Client: The binder covers a helical face of a four helix bundle protein from Bacteroidota, where nonpolar side chains lie among charged ones.

The target sequence is: MENTGNRIVDISFEFALNVIKFTEMLEDQRIYRLADQLWRSGTSIGANIEEAQCAETRLDFIHKLKIAAKECEETSYWLKICRRHERYPFDESLWQQNEEIKRILSAIIGTSRRRLNNRNRKQ

The starting minibinder, 69 residues long, is: ELWSAAFIEYIFIRVAYYHLKARGVDSEKLAERIAKEFLKKNLHSKTATFKEFKKLLRNFRKFLRKEYN

Co-folded model of the target and the binder:
């Protein structure tokens, strides 16, 4: 079974690369401002997840992942604009990848909070 | 917003890795070396802005096509 921490790092890097590719398509169609916003929010998800891997405390780890989750929500917003606009391209796979990252982040944050709250009963 | 050199390096390692793998070279070590050497020459600060990151990545893709085609 794959390690959840490794999985989210790998998935978020792949997502960042896929976002960059999609935003190049937007730029080819002269949709520059949306492309820039989506590029920033989409790559920030992975950046914060990577920073979380270097966290010194569980609280810092949770904090960095919550920032990544906020960037996922902004990314959803820009993707919804693509979906609703009849002339903009929309990438269903990119939408599904962002939704998956949201779910994984929520699960990791929830687990980390429970471990923090449950006292170290195994120690 | 600024992106750290560490994050940029991780992205570039993955870009190099997939470029090499598409050409029959499956080597994480080589991808890491290529990305680190390129960034050493081309990124001189601990961070980059959005525009700097995009430009670095476009130049890196051109470099990969020229040197590792």
């Amino acid at each position: 079974m794959e390690n959840t921490g490794n999985r989210i790092v790998d998935i978020s890097f792949e997502f960042a690369l896929n976002v960059i590719k999609f935003t190049e398509m937007l730029e080819d169609q002269r949709i520059y401002r949306l492309a820039d916003q989506l590029w920033r929010s989409g790559t920030s998800i992975g950046a914060n997840i990577e920073e979380a891997q270097c966290a010194e405390t569980r609280l810092d780890f949770i904090h960095k992942l919550k920032i990544a989750a906020k960037e996922c929500e902004e990314t959803s917003y820009w993707l919804k604009i693509c979906r609703r606009h009849e002339r903009y391209p929309f990438d269903e796979s990119l939408w599904q990848q962002n939704e998956e990252i949201k779910r994984i982040l929520s699960a990791i944050i929830g687990t980390s909070r429970r471990r923090l709250n449950n006292r170290n009963r195994k120690q | 917003e600024l992106w750290s050199a560490a994050f940029i390096e991780y992205i570039f390692i993955r870009v190099a890795y997939y470029h090499l793998k598409a050409r029959g070279v499956d080597s994480e070590k080589l991808a890491e070396r290529i990305a680190k050497e390129f960034l050493k020459k081309n990124l001189h600060s601990k961070t980059a802005t959005f525009k700097e990151f995009k430009k670095l990545l476009r130049n890196f893709r051109k470099f990969l096509r020229k040197e590792y085609n």

How do they meet?

Consultant: The binder's opening loop lies by the target's Arg40, Thr43 and Ser44. Its first helix covers target Phe13 and Leu17, and its third covers target Ile20, Trp39 and several acidic residues. The structures and binding outcomes here are all computer predictions, not measurements.

Client: Binder Phe50, in the third helix, rests against target Asp36 and Trp39. Would Phe50→Val count as an affinity-maturing mutation?

Consultant: No, it is predicted to erode affinity, so the starting design stays. The candidate has no reliable bound structure from which to read contacts. Valine, short and branched near the backbone, may fit poorly against the tryptophan.

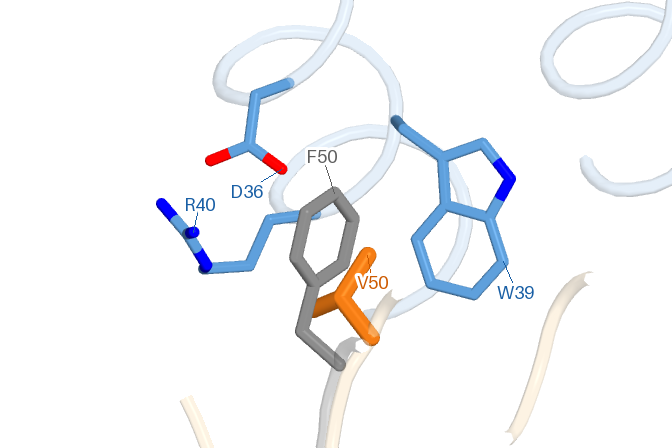
Phe50→Val beside target Asp36, Trp39 and Arg40, with the old side chain gray, the new one orange and target residues blue. Throughout, dashed lines are the polar contacts of just the one model drawn; the description keeps to bonds found in a majority of the models.

Client: In the opening loop, binder Glu1 forms a salt bridge with target Arg40, hydrogen bonds to Ser44 and sits near the like charge of Glu71. Would Glu1→Gln be preferred for engaging the target?

Consultant: Yes, it is predicted to bind better and becomes the best design so far. Gln1 keeps the Ser44 bond, while binder Phe7 replaces Tyr10 against target Glu50. The salt bridge appears dispensable, though the contacts leave the cause of the gain unsettled.

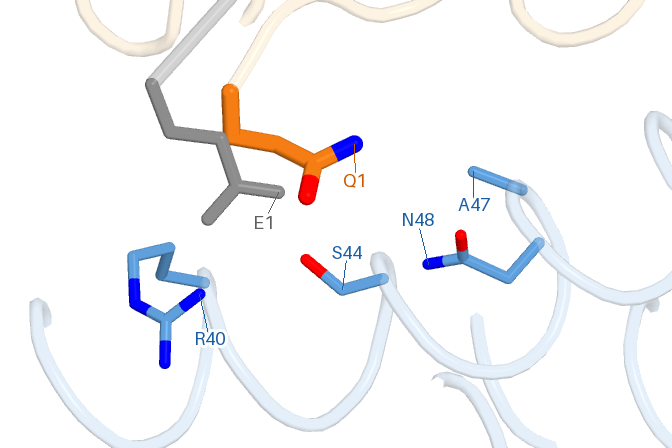
Glu1→Gln with target Arg40, Ser44, Ala47 and Asn48.

Client: Binder Phe53, in the third helix, leans on target Trp39. Does Phe53→Tyr strengthen binding?

Consultant: No, predicted binding gets far weaker, and the candidate cannot be placed with confidence. Tyrosine adds only a hydroxyl, which may lack room or a hydrogen-bonding partner here.

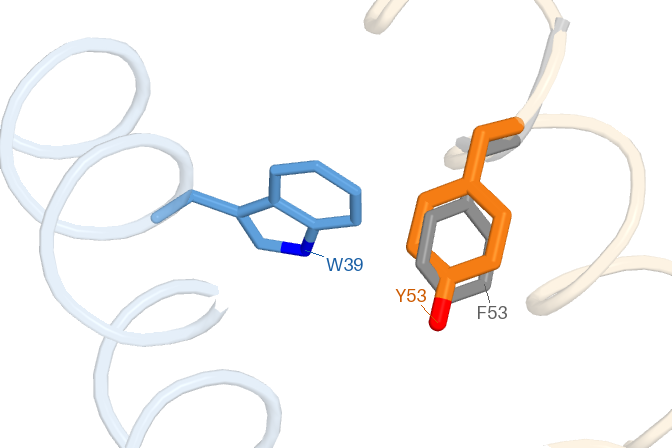
Phe53→Tyr beside target Trp39.

Client: Binder Phe7, in the first helix, touches target Phe13, Thr43, Gly46, Ala47 and Glu50, with a backbone hydrogen bond to the last. Should Phe7→Trp be considered a downgrade?

Consultant: Yes, a predicted downgrade. Trp7 reaches target Ala16 but gives up Thr43 and the hydrogen bond, and binder Phe53 loses target Trp39. The larger ring may shift the binder enough to loosen packing elsewhere.

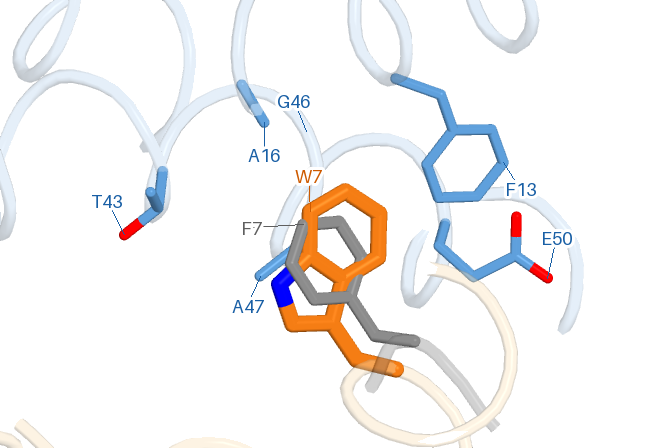
Phe7→Trp among target Phe13, Ala16, Thr43, Gly46, Ala47 and Glu50.

Client: Back to binder Phe50, against target Asp36 and Trp39. If Phe50→Gln were built, would it beat the best design so far?

Consultant: Most likely, yes, by a large predicted margin, and it is carried forward with Gln1. Gln50 still touches Trp39 and hydrogen bonds to the Asp36 backbone. Binder Gln1 gains a bond to target Arg40, and binder Tyr18 meets target Leu17. A slender, flexible side chain probably suits this partly polar spot better than a rigid ring.

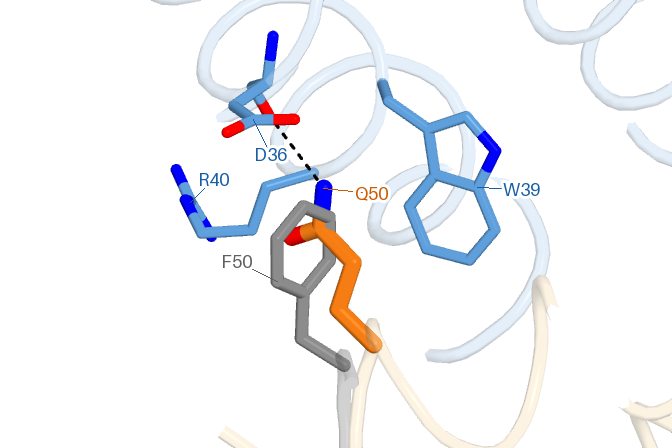
Phe50→Gln with target Asp36, Trp39 and Arg40.

Client: With Gln50 in place, binder Phe53 still contacts target Trp39. Can you tell me whether Phe53→Tyr improves affinity in this setting?

Consultant: No, computed affinity again drops steeply, with no dependable bound arrangement. That suggests the hydroxyl is the trouble, whether phenylalanine or glutamine occupies binder position 50.

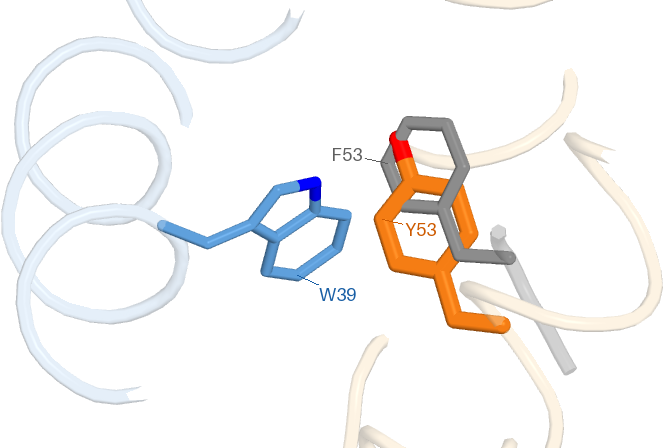
Phe53→Tyr next to target Trp39.

Client: Binder Gln50 bonds to the backbone of target Asp36 and touches Trp39. Would Gln50→Met mature affinity?

Consultant: No, predicted affinity stays flat, and Gln50 remains. Met50 rests on both residues without the hydrogen bond, so length and flexibility may matter more than that bond.

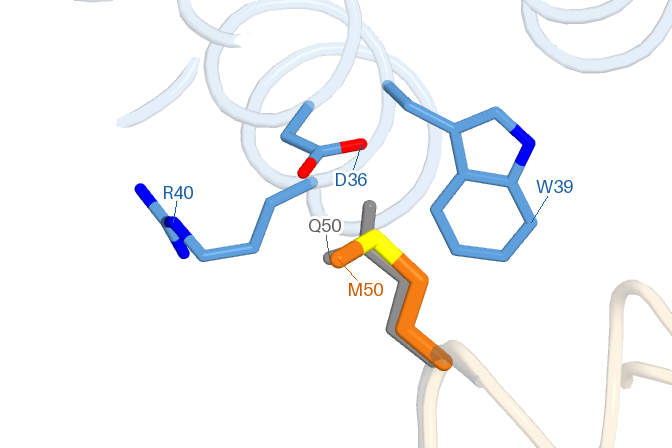
Gln50→Met with target Asp36, Trp39 and Arg40.

Client: Binder Arg14, in the first helix, forms salt bridges with target Asp10 and Glu14 and lies across Phe13 and Leu17. Would Arg14→Asn be preferred?

Consultant: No, the best design so far is expected to bind better. Asn14 touches target Met1, Phe13 and Leu17, but both bridges vanish, and binder Trp3 and Tyr18 lose contacts too. A short, neutral amide probably cannot replace arginine beside this acidic patch.

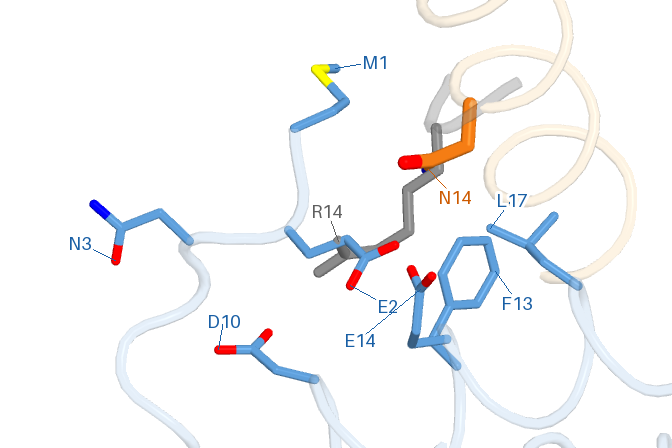
Arg14→Asn near target Met1, Asp10, Phe13, Glu14 and Leu17.

Client: Binder Ile11, also in the first helix, sits against target Leu17. Does Ile11→Asp strengthen binding?

Consultant: No, modelled binding gets much weaker, and the candidate's placement is uncertain. Pressing a carboxylate against a nonpolar surface would likely strip away its water with nothing in return.

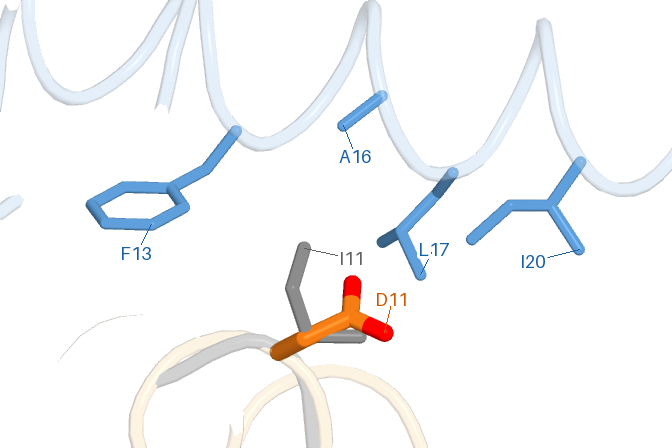
Ile11→Asp, laid onto the earlier design's pose, with target Phe13, Ala16, Leu17 and Ile20.

Client: In the third helix, binder Leu57 contacts target Ile20. Is Leu57→Glu a downgrade?

Consultant: Yes, a large predicted downgrade. Glu57 loses Ile20 and lies near target Glu24, while binder Ile11 and Arg14 both come away from target Leu17. Repulsion between the acids probably compounds the lost nonpolar packing.

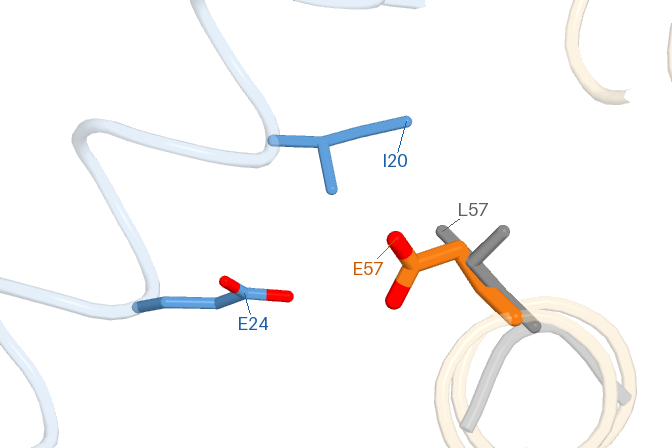
Leu57→Glu beside target Ile20 and Glu24.

Client: Binder Gln1 hydrogen bonds to target Arg40 and Ser44. If Gln1→Met were built, would it beat the best design so far?

Consultant: Probably not; they are predicted to be even, so Gln1 stays. Met1 simply rests against Ser44, which suggests neither hydrogen bond is essential.

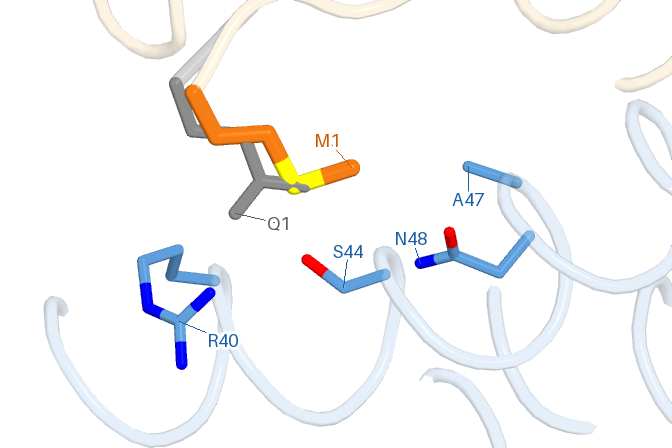
Gln1→Met with target Arg40, Ser44, Ala47 and Asn48.

Client: In the same loop, binder Trp3 covers target Trp39, Arg40 and Thr43, and hydrogen bonds to Thr43. Could you say whether Trp3→Gln improves affinity?

Consultant: No, computed affinity falls sharply, leaving no trustworthy picture of the complex. Glutamine can donate a hydrogen bond, but presumably cannot replace the broad surface of the indole ring.

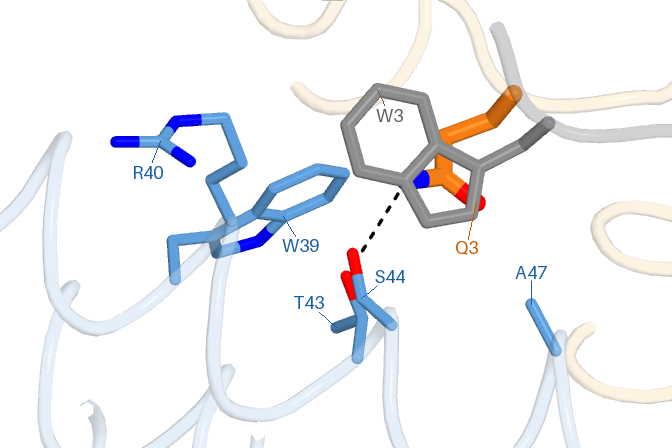
Trp3→Gln among target Trp39, Arg40, Thr43, Ser44 and Ala47.

Client: Binder Tyr10, in the first helix, lies against target Phe13 and Glu50 in this comparison. Would Tyr10→Arg be an affinity-maturing mutation?

Consultant: Yes, it is predicted to mature affinity, and it joins Gln1 and Gln50 in the best design so far. Arg10 keeps both contacts and adds a salt bridge to target Glu50. Binder Ile11 and Arg14 reach target Ile20 and Met1 respectively, while binder Trp3 and Phe7 shed some packing. The gain may come from the bridge, or from the helix resettling without the bulky ring.

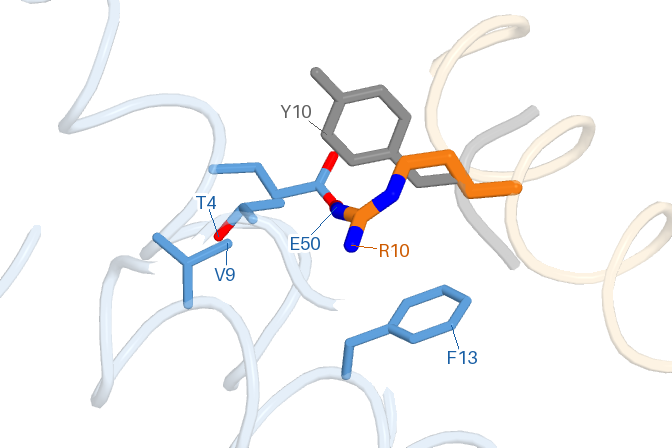
Tyr10→Arg with target Thr4, Val9, Phe13 and Glu50.

Client: Binder Arg14 now touches target Met1, Phe13 and Leu17 and pairs with Glu14. Would Arg14→Val be preferred for engaging the target?

Consultant: No, the arginine version is predicted to bind better. Val14 keeps all three packing contacts, which points to the missing salt bridge as the cost.

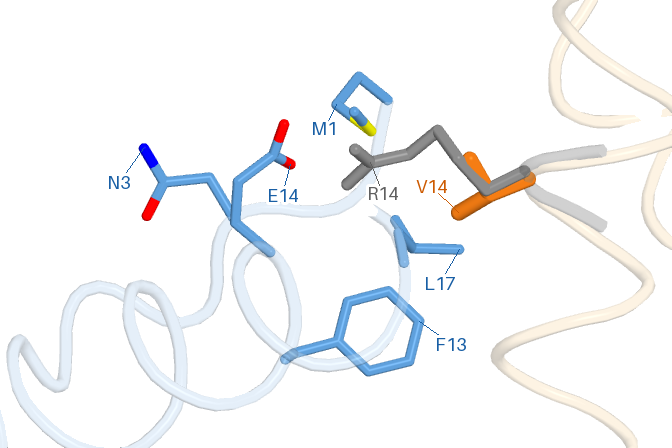
Arg14→Val near target Met1, Phe13, Glu14 and Leu17.

Client: Arg14→Met puts a longer nonpolar chain among those same neighbours. Does it strengthen binding?

Consultant: No, predicted binding gets weaker. Met14 retains target Phe13 and Leu17 but loses Met1 and the Glu14 bridge. Binder Glu28, in the second helix, also loses its bond to the backbone of target Met1. Length without charge seems insufficient.

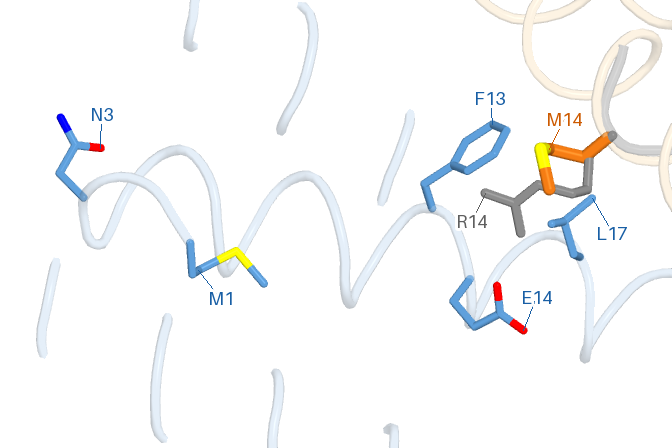
Arg14→Met with target Met1, Phe13, Glu14 and Leu17.

Client: Binder Arg10 rests on target Phe13 and Glu50, forming a salt bridge with the latter. Should Arg10→Val be considered a downgrade?

Consultant: No, it is essentially a lateral move in the predictions, and Arg10 stays. Val10 touches only Phe13. Binder Phe7 regains target Phe13 and Thr43, binder Arg14 trades target Met1 for a bridge to Asp10, and binder Ile11 loses some packing. These shifts may compensate, or the earlier gain may owe more to removing tyrosine than to adding charge.

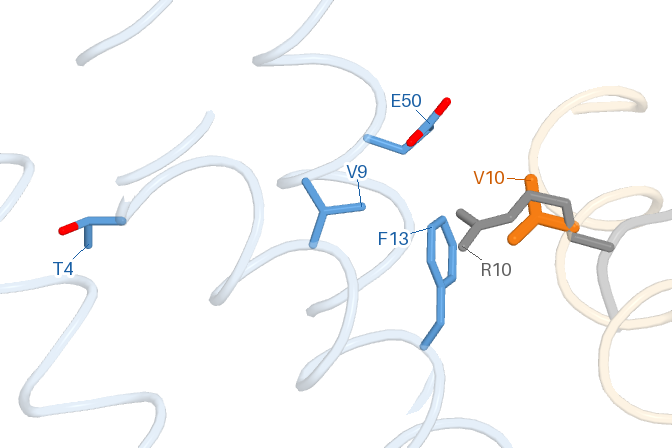
Arg10→Val beside target Thr4, Val9, Phe13 and Glu50.

Client: Binder Gln50 bonds to the backbone of target Asp36 and now touches both Trp39 and Arg40. Assuming Gln50→Glu were built, would it come out ahead?

Consultant: Probably not; the two are expected to be even, so Gln50 is kept. The glutamate holds Trp39 and Arg40 without the backbone bond. Hydrogen bonds rearrange in the opening loop, and binder Lys54 loses its bridge to target Glu27. Again, shape seems to count more than polarity here.

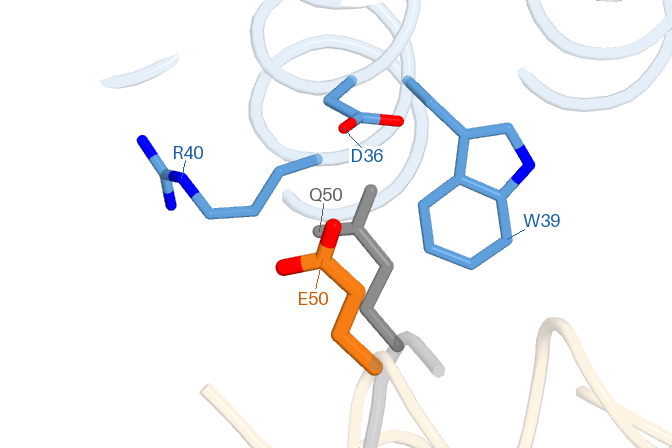
Gln50→Glu with target Asp36, Trp39 and Arg40.

Client: With Arg10 present, binder Arg14 still meets target Met1, Phe13, Leu17 and Glu14. Can you tell me whether Arg14→Asn improves affinity here?

Consultant: No, predicted affinity drops. Asn14 keeps the packing but loses the Glu14 bridge, and binder Glu28 loses its bond to target Met1. Binder Arg10 picks up a bridge to target Asp10 and binder Tyr18 touches target Met1, apparently without making up the difference.

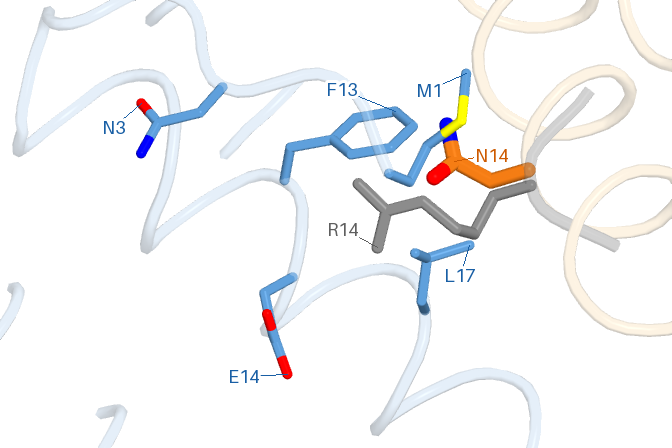
Arg14→Asn among target Met1, Phe13, Glu14 and Leu17.

Client: Binder Gln1 still bonds to target Arg40 and Ser44. Would Gln1→Asp mature affinity?

Consultant: No, computed affinity stays flat. Asp1 lies against Arg40 and forms a salt bridge with it, but loses Ser44 and sits near target Glu71. Attraction and repulsion may roughly cancel.

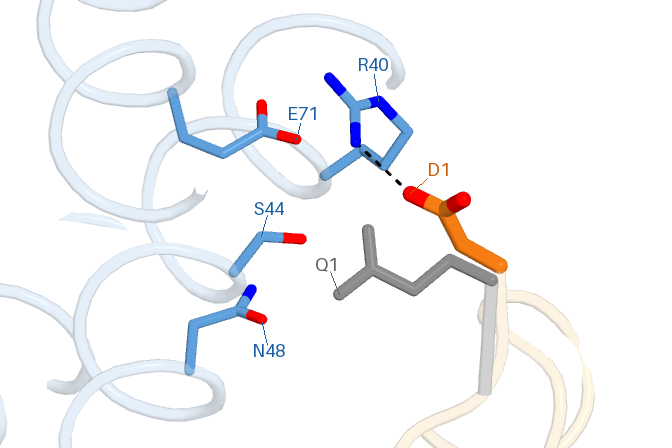
Gln1→Asp with target Arg40, Ser44, Asn48 and Glu71.

Client: Which candidate is best overall?

Consultant: The one carrying Glu1→Gln, Tyr10→Arg and Phe50→Gln. It is predicted to bind far better than the start, with a confidently modelled interface.

Its sequence is: QLWSAAFIERIFIRVAYYHLKARGVDSEKLAERIAKEFLKKNLHSKTATQKEFKKLLRNFRKFLRKEYN

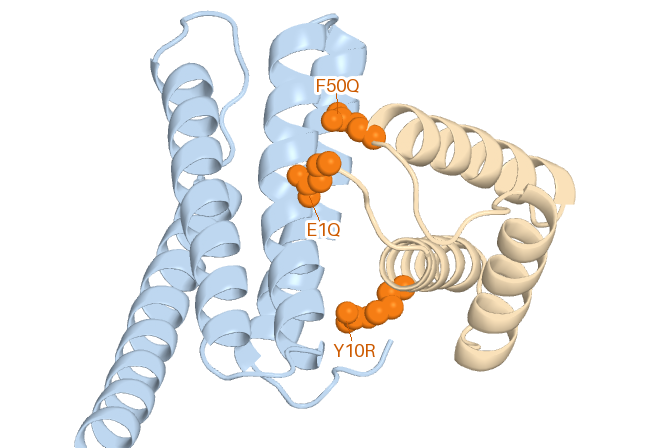
The whole final complex, with the target pale blue, the binder pale orange and side chains that differ from the start as orange spheres.

Client: What does this target want from a binder?

Consultant: The predictions favor a closely fitted nonpolar core: binder Trp3 and Phe53 against target Trp39, binder Phe7 over target Ala47, and binder Ile11 and Leu57 toward target Leu17 and Ile20. Around it they favor positive charge facing the target's acids, most clearly binder Arg14 with target Glu14. Binder Lys54 and Arg61 also form salt bridges, though no mutation tests them.

Binder position 50 does best with a long, flexible side chain, whether glutamine, methionine or glutamate. Position 10 accepts arginine or valine, and position 1 glutamine, methionine or aspartate. On the binder, the predictions argue most strongly against acids at 11 or 57, tyrosine at 53 and glutamine at 3, and also against tryptophan at 7, valine or phenylalanine at 50 and uncharged replacements at 14.